# A nanobody at the surface of a DUF5615 domain

The starting design was a nanobody of 116 residues, modelled against a DUF5615 domain-containing protein from Ginsengibacter hankyongi.

Target: MIMQTFTIVIDVGVGRVIEEWLSQQGYNIIAISKVNPEMTDYDIIQMANKEDAIIITMDKDFGELVFKTHLPHKGILLLRLDDAVSEEKLSAIQNILPDYLAQIQNHFSVYQNGKLRIRNYTNE

Starting nanobody: EVQLVESGGGLVQAGGSLRLSCAASGSISGINSRGWYRQAPGKQRVVVASITSRGDLFYSNSVKGRFTISRDNAKNTVYLQMNSLKPEDTAVYYCWLTIGGAKLYWGQGTQVTVSS

Predicted complex (target, then binder):
């Protein structure tokens, strides 16, 4: 039997309320806002790969970078939550992470309009 | 505290079928989801199929239509019915479950080898 705690890299635009809730739930958290808020998307992906971490972001440019450059990653969740306040962002995370984080691992996933889409291609 | 007991792997010719089973026991209240990974040599571990506690299903595109996940909640067991097997399905298959959102448990794995 192998036990693992998920590690999550949280991009700057996601928000402190989500960072705090995830920490309270026992996830291993790396918040870009606390590490270096000026990190590039490329550098964030490289750090997440080193930490075997899933990235949570609201920046759609992660998708563009990953798919145009075929950059390997350990999982990316893009939250497309236009005009969301912190409470709505938190509700989205609470509805999807406990049930789907294992499925998001090593996949590019998009949460938009109340639906989670997990892309079935993996970067190798 | 958590035990996962896998069975059903083996060697099969292309086009054949296998059924994998995974029984869970121990401190297993609060399961969020459970399912199957697979990992071929030199490749990332990827989810093949899963089912949430609410019954929501996920299949990777590579197995959709050929594999079926199901569960027997009375036995705390999930199954993976694997039909129309291809050499590309050759991998170690691991059952897994999540508890409390943050904790992932996975078994020792069972080898599936599909010969041409």
């Amino acid at each position: 039997m192998i036990m693992q705690t998920f590690t999550i890299v949280i991009d700057v635009g996601v928000g402190r309320v989500i960072e705090e809730w995830l920490s309270q739930q026992g996830y291993n958290i790396i918040a870009i806002s606390k590490v270096n808020p000026e990190m590039t998307d490329y550098d964030i992906i490289q750090m997440a790969n080193k930490e075997d971490a899933i990235i949570i972001t609201m920046d759609k440019d992660f998708g563009e970078l990953v798919f145009k450059t075929h950059l390997p990653h350990k999982g990316i969740l893009l939250l497309r939550l236009d005009d969301a306040v912190s409470e709505e962002k938190l509700s989205a995370i609470q509805n999807i992470l406990p049930d789907y984080l294992a499925q998001i691992q090593n996949h590019f996933s998009v949460y938009q309009n109340g639906k989670l889409r997990i892309r079935n291609y993996t970067n190798e | 505290e958590v035990q996962l007991v896998e069975s059903g792997g083996g060697l099969v010719q292309a086009g054949g079928s296998l059924r994998l089973s995974c029984a869970a026991s121990g401190s297993i209240s609060g399961i969020n989801s459970r399912g199957w990974y697979r990992q071929a040599p030199g490749k990332q571990r990827v989810v093949v199929a899963s089912i949430t506690s609410r019954g929501d299903l996920f299949y990777s595109n590579s197995v959709k239509g050929r594999f079926t996940i199901s569960r027997d909640n009375a036995k705390n067991t999930v199954y993976l019915q694997m039909n129309s097997l291809k050499p590309e399905d050759t991998a170690v298959y691991y059952c897994w479950l999540t508890i409390g959102g943050a904790k992932l448990y996975w078994g020792q794995g069972t080898q599936v080898t599909v010969s041409s």

Residues are numbered sequentially along each chain, without an antibody numbering scheme. Every structure and effect described here came from computer prediction of the interface, with nothing measured.

The nanobody's CDR1 and CDR2 loops lay against the target helix spanning Leu97 to Gln103. CDR3 paired backbone to backbone with the target's N-terminal strand and reached its Gly26 and Tyr27, while the framework hydrogen-bonded to target Gln105 and Asn106.

Each variant made two swaps in the baseline, the best design up to that point, and was compared with it. Swaps were carried forward only when a variant became the new baseline.

## The helix and its flanks

The first variant combined N32M and S33R in CDR1. Binder Asn32 had rested on target Pro98, and Ser33 had hydrogen-bonded to the backbone of target Asp99. Predicted affinity decreased sharply. The nanobody could not be placed reliably, perhaps because a long arginine did not fit where serine had approached the helix, though either swap could have been responsible.

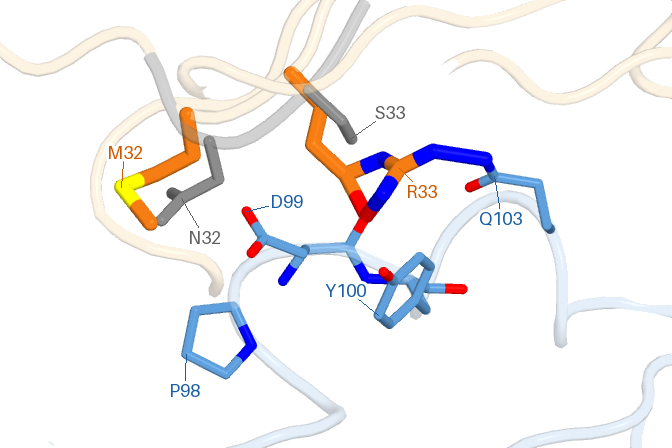
Swaps S33R and N32M near target Pro98, Asp99, Tyr100 and Gln103, with old side chains gray, new ones orange and target residues blue. The close-ups each come from a single predicted structure, whose polar contacts are dashed; the text goes by what most predictions agree on, which may be fewer bonds.

Next came F58L and T98N. Binder Phe58 had lain against target Gln103 and Ile118, and Thr98 against target Phe6. The pair was expected to hurt. Leu58 shifted to target Tyr121, while Asn98 only grazed target Phe6 and Pro98. New contacts from the framework apparently did not repay the lost packing.

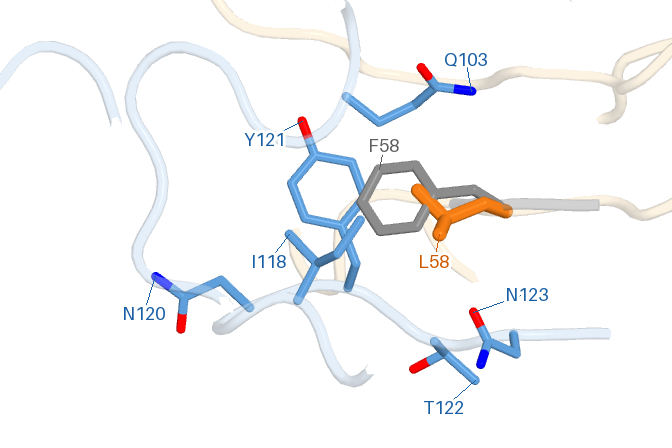
F58L among target Gln103, Ile118, Tyr121 and Asn123.

F58L was then paired with A102N. Besides the packing of Phe58, this involved binder Ala102, which had touched target Gly26 and Tyr27 and shared a backbone hydrogen bond with target Phe6. This variant was predicted to boost binding and became the baseline. Leu58 met target Gln103, Tyr121 and Asn123, and the amide of Asn102 bonded to the backbone of target Gln25 and Gly26. Binder Val47 and Leu57 gained backbone bonds to target Tyr121 and Glu124. A closer fit along the target's C-terminal strand may have contributed, but F58L had also appeared in a setback, so the combination mattered.

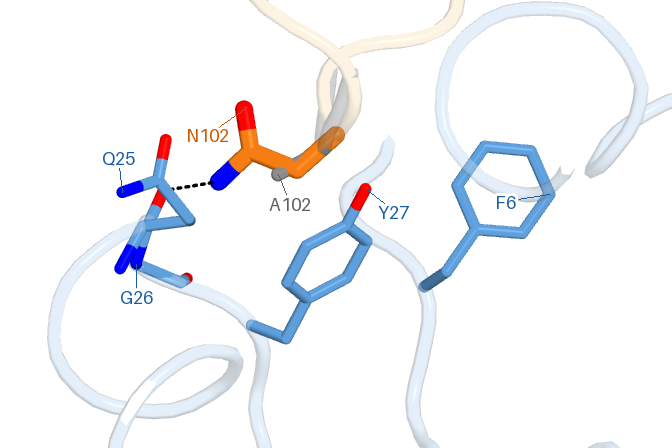
A102N beside target Phe6, Gln25, Gly26 and Tyr27.

S33K and Y59R introduced two positive charges. Binder Ser33 had held the backbone of target Asp99, while Tyr59 had paired with the backbone of target Thr122 and leaned on Glu124. The swaps were expected to reduce affinity greatly. No dependable binding arrangement emerged, which suggested that nearby acidic residues were not enough to make long cationic side chains welcome.

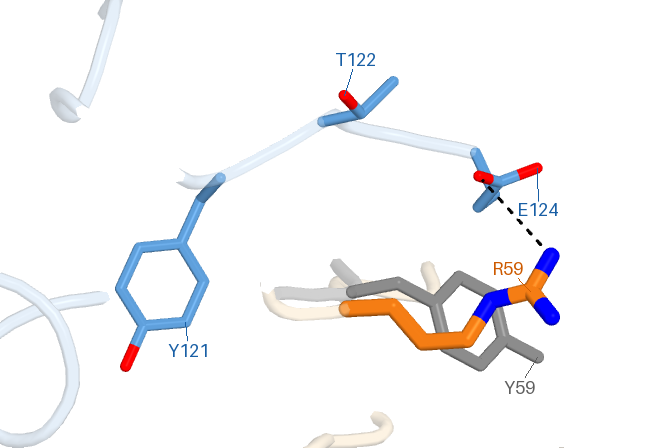
Y59R next to target Tyr121, Thr122 and Glu124.

## Along the terminal strands

Another variant joined S33H, at the serine bonded to target Asp99, with L104V. Binder Leu104 had paired with the backbone of target Gln4 and nestled against Gln4 and Phe6. Predicted affinity fell steeply. The pose was again uncertain. Every enlargement of Ser33 had now coincided with this result, hinting at limited room, although the shorter valine could also have contributed.

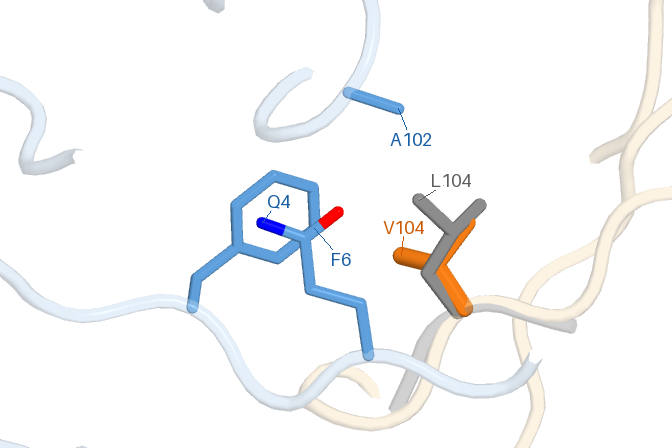
L104V near target Gln4, Phe6 and Ala102.

L104H and Y105M changed neighbors in CDR3, where Leu104 had covered target Gln4 and Phe6, and Tyr105 had covered target Met1 and Met3. They were predicted to diminish binding. His104 kept the backbone pairing and the Phe6 contact but stopped packing against Gln4, while Met105 retained both methionine partners. A polar imidazole may have suited this greasy spot less well than leucine.

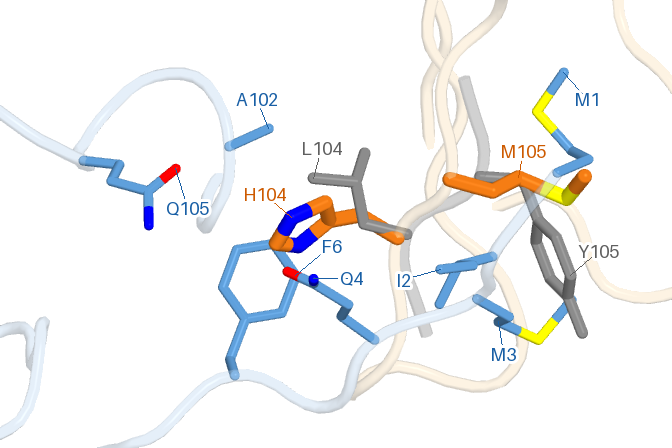
L104H and Y105M along target Met1, Met3, Gln4 and Phe6.

In the variant with L57R and G101F, both original residues had made backbone bonds: binder Leu57 to target Glu124, which it also packed against, and Gly101 to target Tyr27. The changes were expected to hurt. Both bonds survived, and Phe101 added contacts with target Tyr27 and Pro98. Arg57, however, lost the packing without forming a salt bridge, a possible cost that the added ring did not offset.

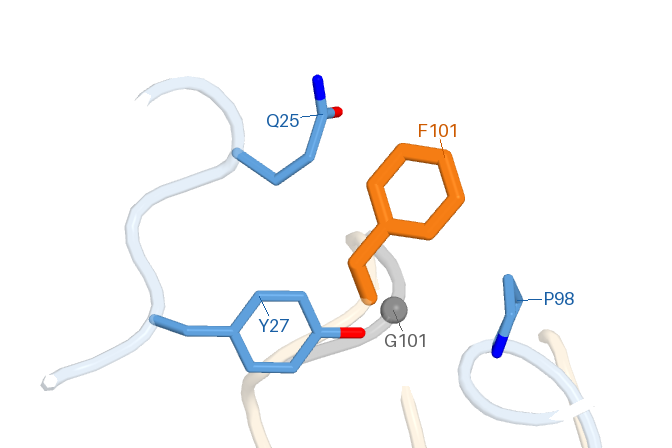
G101F with target Gln25, Tyr27 and Pro98.

S33A and N102A removed two polar groups, the serine hydroxyl bonded to target Asp99 and the asparagine amide bonded to target Gln25 and Gly26. Predicted affinity was essentially unchanged, and the baseline stayed. Ala33 made only faint contact, while binder Ala102 recovered its backbone bond to target Phe6. Neither side-chain interaction seemed indispensable, and small size may have mattered more than bonding at binder position 33.

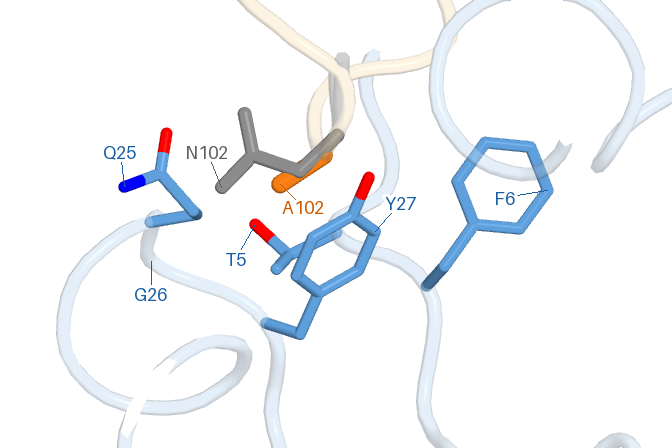
N102A beside target Phe6, Gln25, Gly26 and Tyr27.

L58N and Y59P altered CDR2, where Leu58 had touched target Gln103, Tyr121 and Asn123, and Tyr59 had engaged target Thr122 and Glu124. The pair was expected to hurt badly. Asn58 merely brushed target Tyr100, Pro59 had no lasting partner, and the backbone bonds from binder Val47 and Leu57 disappeared. Proline lacks a backbone NH, so it plausibly broke the strand pairing while asparagine gave up hydrophobic packing.

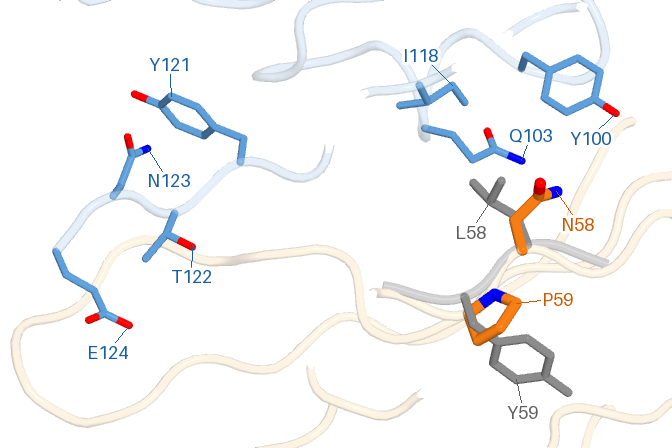
L58N and Y59P facing target Gln103, Tyr121, Thr122, Asn123 and Glu124.

## Around target Pro98 and Gln103

N32R was tried with T98N. Binder Asn32 had sat on target Pro98, while Thr98 by now only skimmed target Pro98 and Ala102. Predicted affinity increased, making this the baseline. Arg32 kept the proline contact and formed a salt bridge with target Asp99, and Asn98 bonded to the backbone of target Pro98. Binder Tyr37 and Val47 also gained hydrogen bonds. The two polar anchors may have seated the helix better, although T98N had not been enough in its earlier pairing.

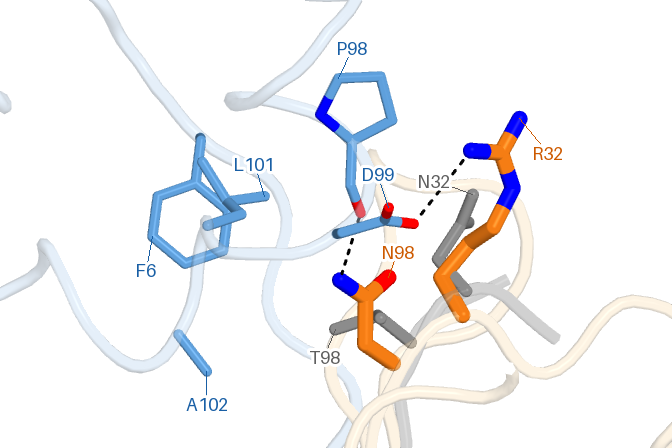
N32R and T98N around target Phe6, Pro98, Asp99 and Ala102.

L58N was next combined with G101S. Binder Leu58 had been packed among target Gln103, Ile118, Tyr121 and Asn123, and Gly101 had bonded to target Tyr27. The variant was predicted to diminish binding substantially. Asn58 offered a hydrogen bond to Asn123 in place of that packing, and Ser101 lost the Tyr27 bond. With no proline involved this time, the result strengthened the inference that position 58 preferred a hydrophobic side chain.

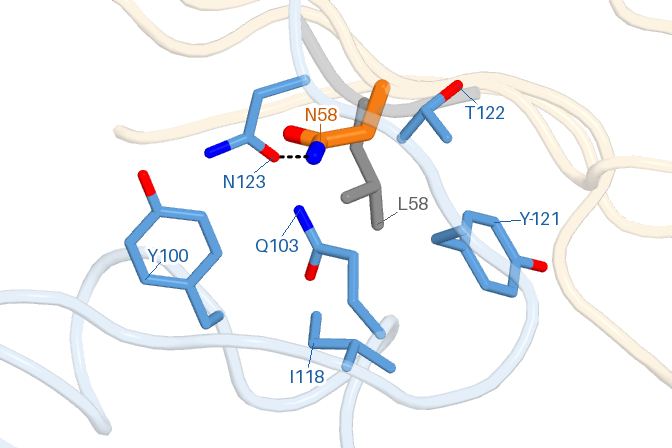
L58N among target Gln103, Ile118, Tyr121 and Asn123.

S33R and L104Y enlarged both the serine bonded to target Asp99 and the leucine that had paired with target Gln4 and touched Phe6 and Ala102. A large drop in predicted affinity followed. The complex had no trustworthy pose, as with every bulky replacement of Ser33. Crowding there was a likely cause, leaving the tyrosine's own effect unclear.

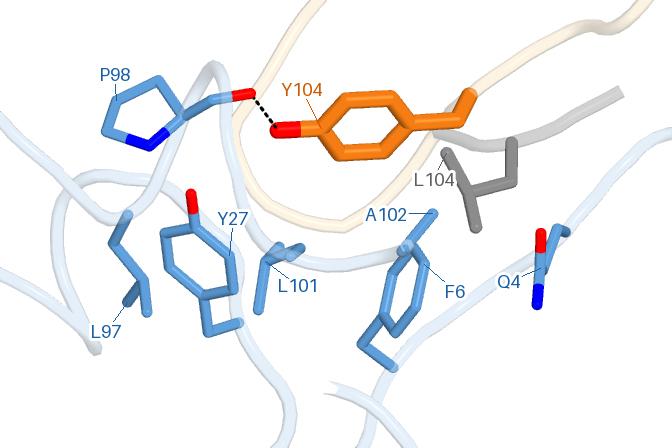
L104Y near target Gln4, Phe6, Leu101 and Ala102.

W96L and Y105M replaced two aromatic residues. Binder Trp96 had lain over target Ala102 and Gln103, and Tyr105 over target Met1 and Met3. These swaps were expected to reduce affinity considerably. Met105 preserved its contacts, but Leu96 hardly reached the helix, and binder Val47 lost its bond to target His107. The broad indole probably filled space that leucine could not.

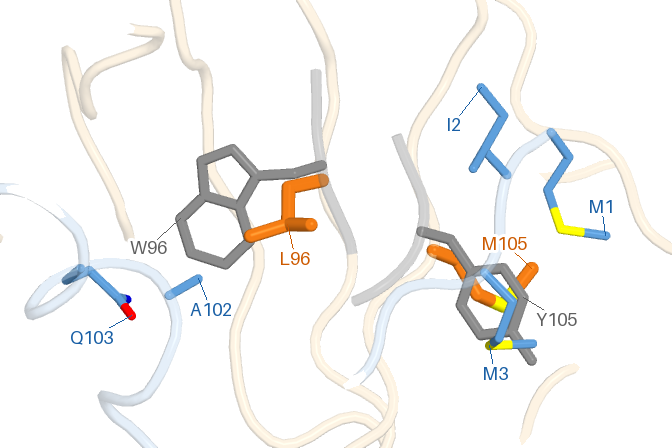
Y105M and W96L with target Met1, Met3, Ala102 and Gln103.

R32G and G101R removed an arginine from one loop and placed one in another. Binder Arg32 had engaged target Pro98 and Asp99, while Gly101 had bonded to target Tyr27. Predicted affinity declined markedly. Gly32 lost the salt bridge and most of the packing, Arg101 merely kept the backbone bond, and several framework hydrogen bonds vanished. The positive charge seemed useful specifically where it could reach Asp99.

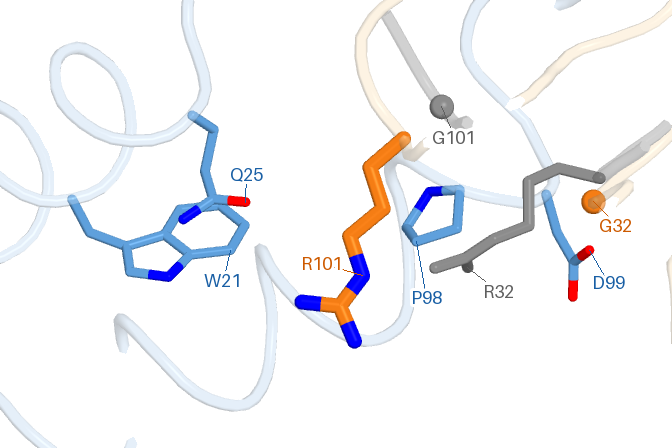
G101R and R32G near target Trp21, Gln25, Pro98 and Asp99.

## CDR2 and CDR3 on either side of the helix

Y59W came with I99L. Binder Tyr59 had paired with target Thr122 and rested on Glu124, whereas Ile99 had no consistent target contact. The variant was expected to enhance affinity and became the baseline. Trp59 kept both interactions and added a hydrogen bond to Glu124, as an indole NH can. Leu99 remained out of contact, making tryptophan the more obvious explanation. An indirect effect of leucine was also possible, since nearby binder Gly101 lost its bond to target Tyr27 and Asn102 shifted its contacts.

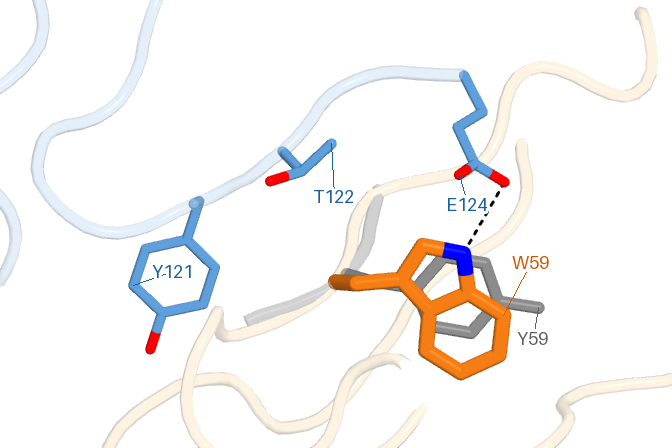
Y59W next to target Tyr121, Thr122 and Glu124.

L57I and L104T introduced side chains that branch close to the backbone. Binder Leu57 had lain against target Glu124, and Leu104 against target Phe6, Leu101 and Ala102. The pair was predicted to diminish binding strongly. Both positions kept their backbone pairing, but Ile57 lost its packing and Thr104 packed only against Phe6. Leucine's shape and reach apparently mattered at one or both sites.

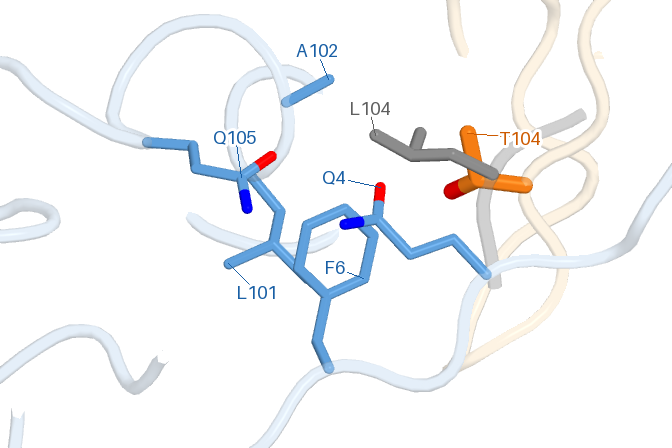
L104T near target Gln4, Phe6, Leu101 and Ala102.

D56N and G101A changed residues with only glancing contacts: binder Asp56 with target Tyr100 and Glu124, and Gly101 with target Tyr27 and Leu101. Predicted affinity decreased. The replacements were just as peripheral, though binder Leu57 and Asn102 each lost some packing. Direct contacts explained little here, and glycine's flexibility may have helped shape CDR3.

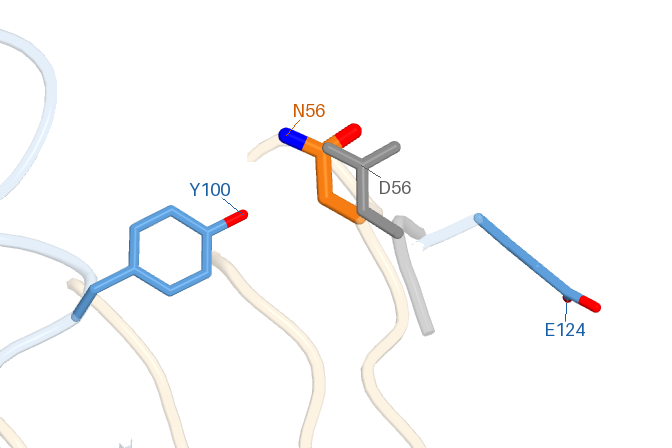
D56N beside target Tyr100 and Glu124.

S50A and N98I put nonpolar side chains where binder Ser50 had bonded to target Gln103 and Asn98 to the backbone of target Pro98. The swaps were expected to hurt severely. Ala50 still touched Gln103, and Ile98 packed against target Phe6 and Ala102, but both hydrogen bonds were gone, along with those of binder Tyr37. Added hydrophobic contact seemed a poor substitute for this polar network.

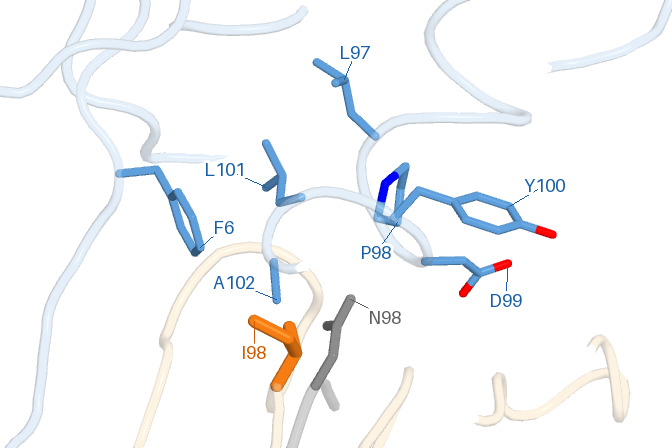
N98I among target Phe6, Pro98, Leu101 and Ala102.

S50D and N102R placed charges at the serine bonded to target Gln103 and the asparagine that had sat against target Gln25, Gly26 and Tyr27. Predicted affinity dropped far below the baseline's. Both new residues kept similar partners, yet binder Tyr37 again lost its bonds to target Ala102 and Gln105. Neither charge found a salt bridge, so the cost of shedding water may have gone unpaid.

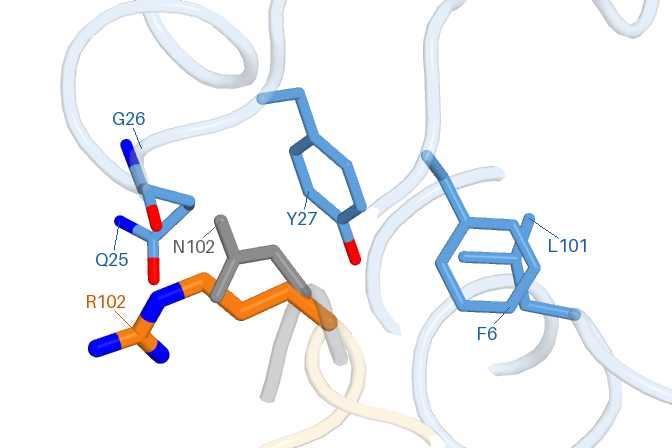
N102R beside target Gln25, Gly26 and Tyr27.

## What this target wants from a binder

The best design carried N32R, F58L, Y59W, T98N, I99L and A102N. Its interface was modelled with confidence, and it was predicted to bind far better than the starting nanobody.

Final nanobody: EVQLVESGGGLVQAGGSLRLSCAASGSISGIRSRGWYRQAPGKQRVVVASITSRGDLLWSNSVKGRFTISRDNAKNTVYLQMNSLKPEDTAVYYCWLNLGGNKLYWGQGTQVTVSS

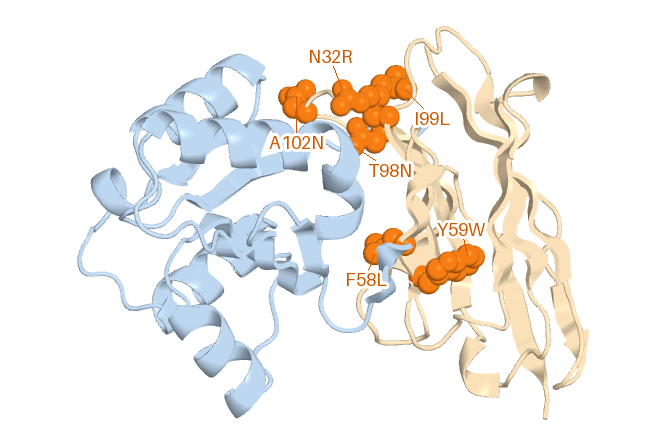
The whole final complex, with the target pale blue, the binder pale orange and side chains that differ from the start as orange spheres.

Because swaps always came in pairs, preferences at single positions remained inferences. At the target's helix, the predictions favored binder Arg32 reaching Asp99, a small residue at 33, neutral hydrogen-bonding side chains at 50 and 98, and the broad ring of Trp96. Binder Tyr37 supported this region by bonding to target Ala102 and Gln105.

Along the target's C-terminal strand, they favored intact backbone pairing with binder Leu57, hydrophobic Leu58, and Trp59 bonded to target Glu124. At the N-terminal strand, they favored binder Leu104 against target Phe6, with aromatic Tyr105 beside it. Nearby, binder position 101 did best as glycine, while 102 accommodated asparagine or alanine.

The predictions argued against bulk at binder position 33, asparagine at 58, proline in the paired strand, replacement of Leu104, and added charges that found no opposite charge on the target.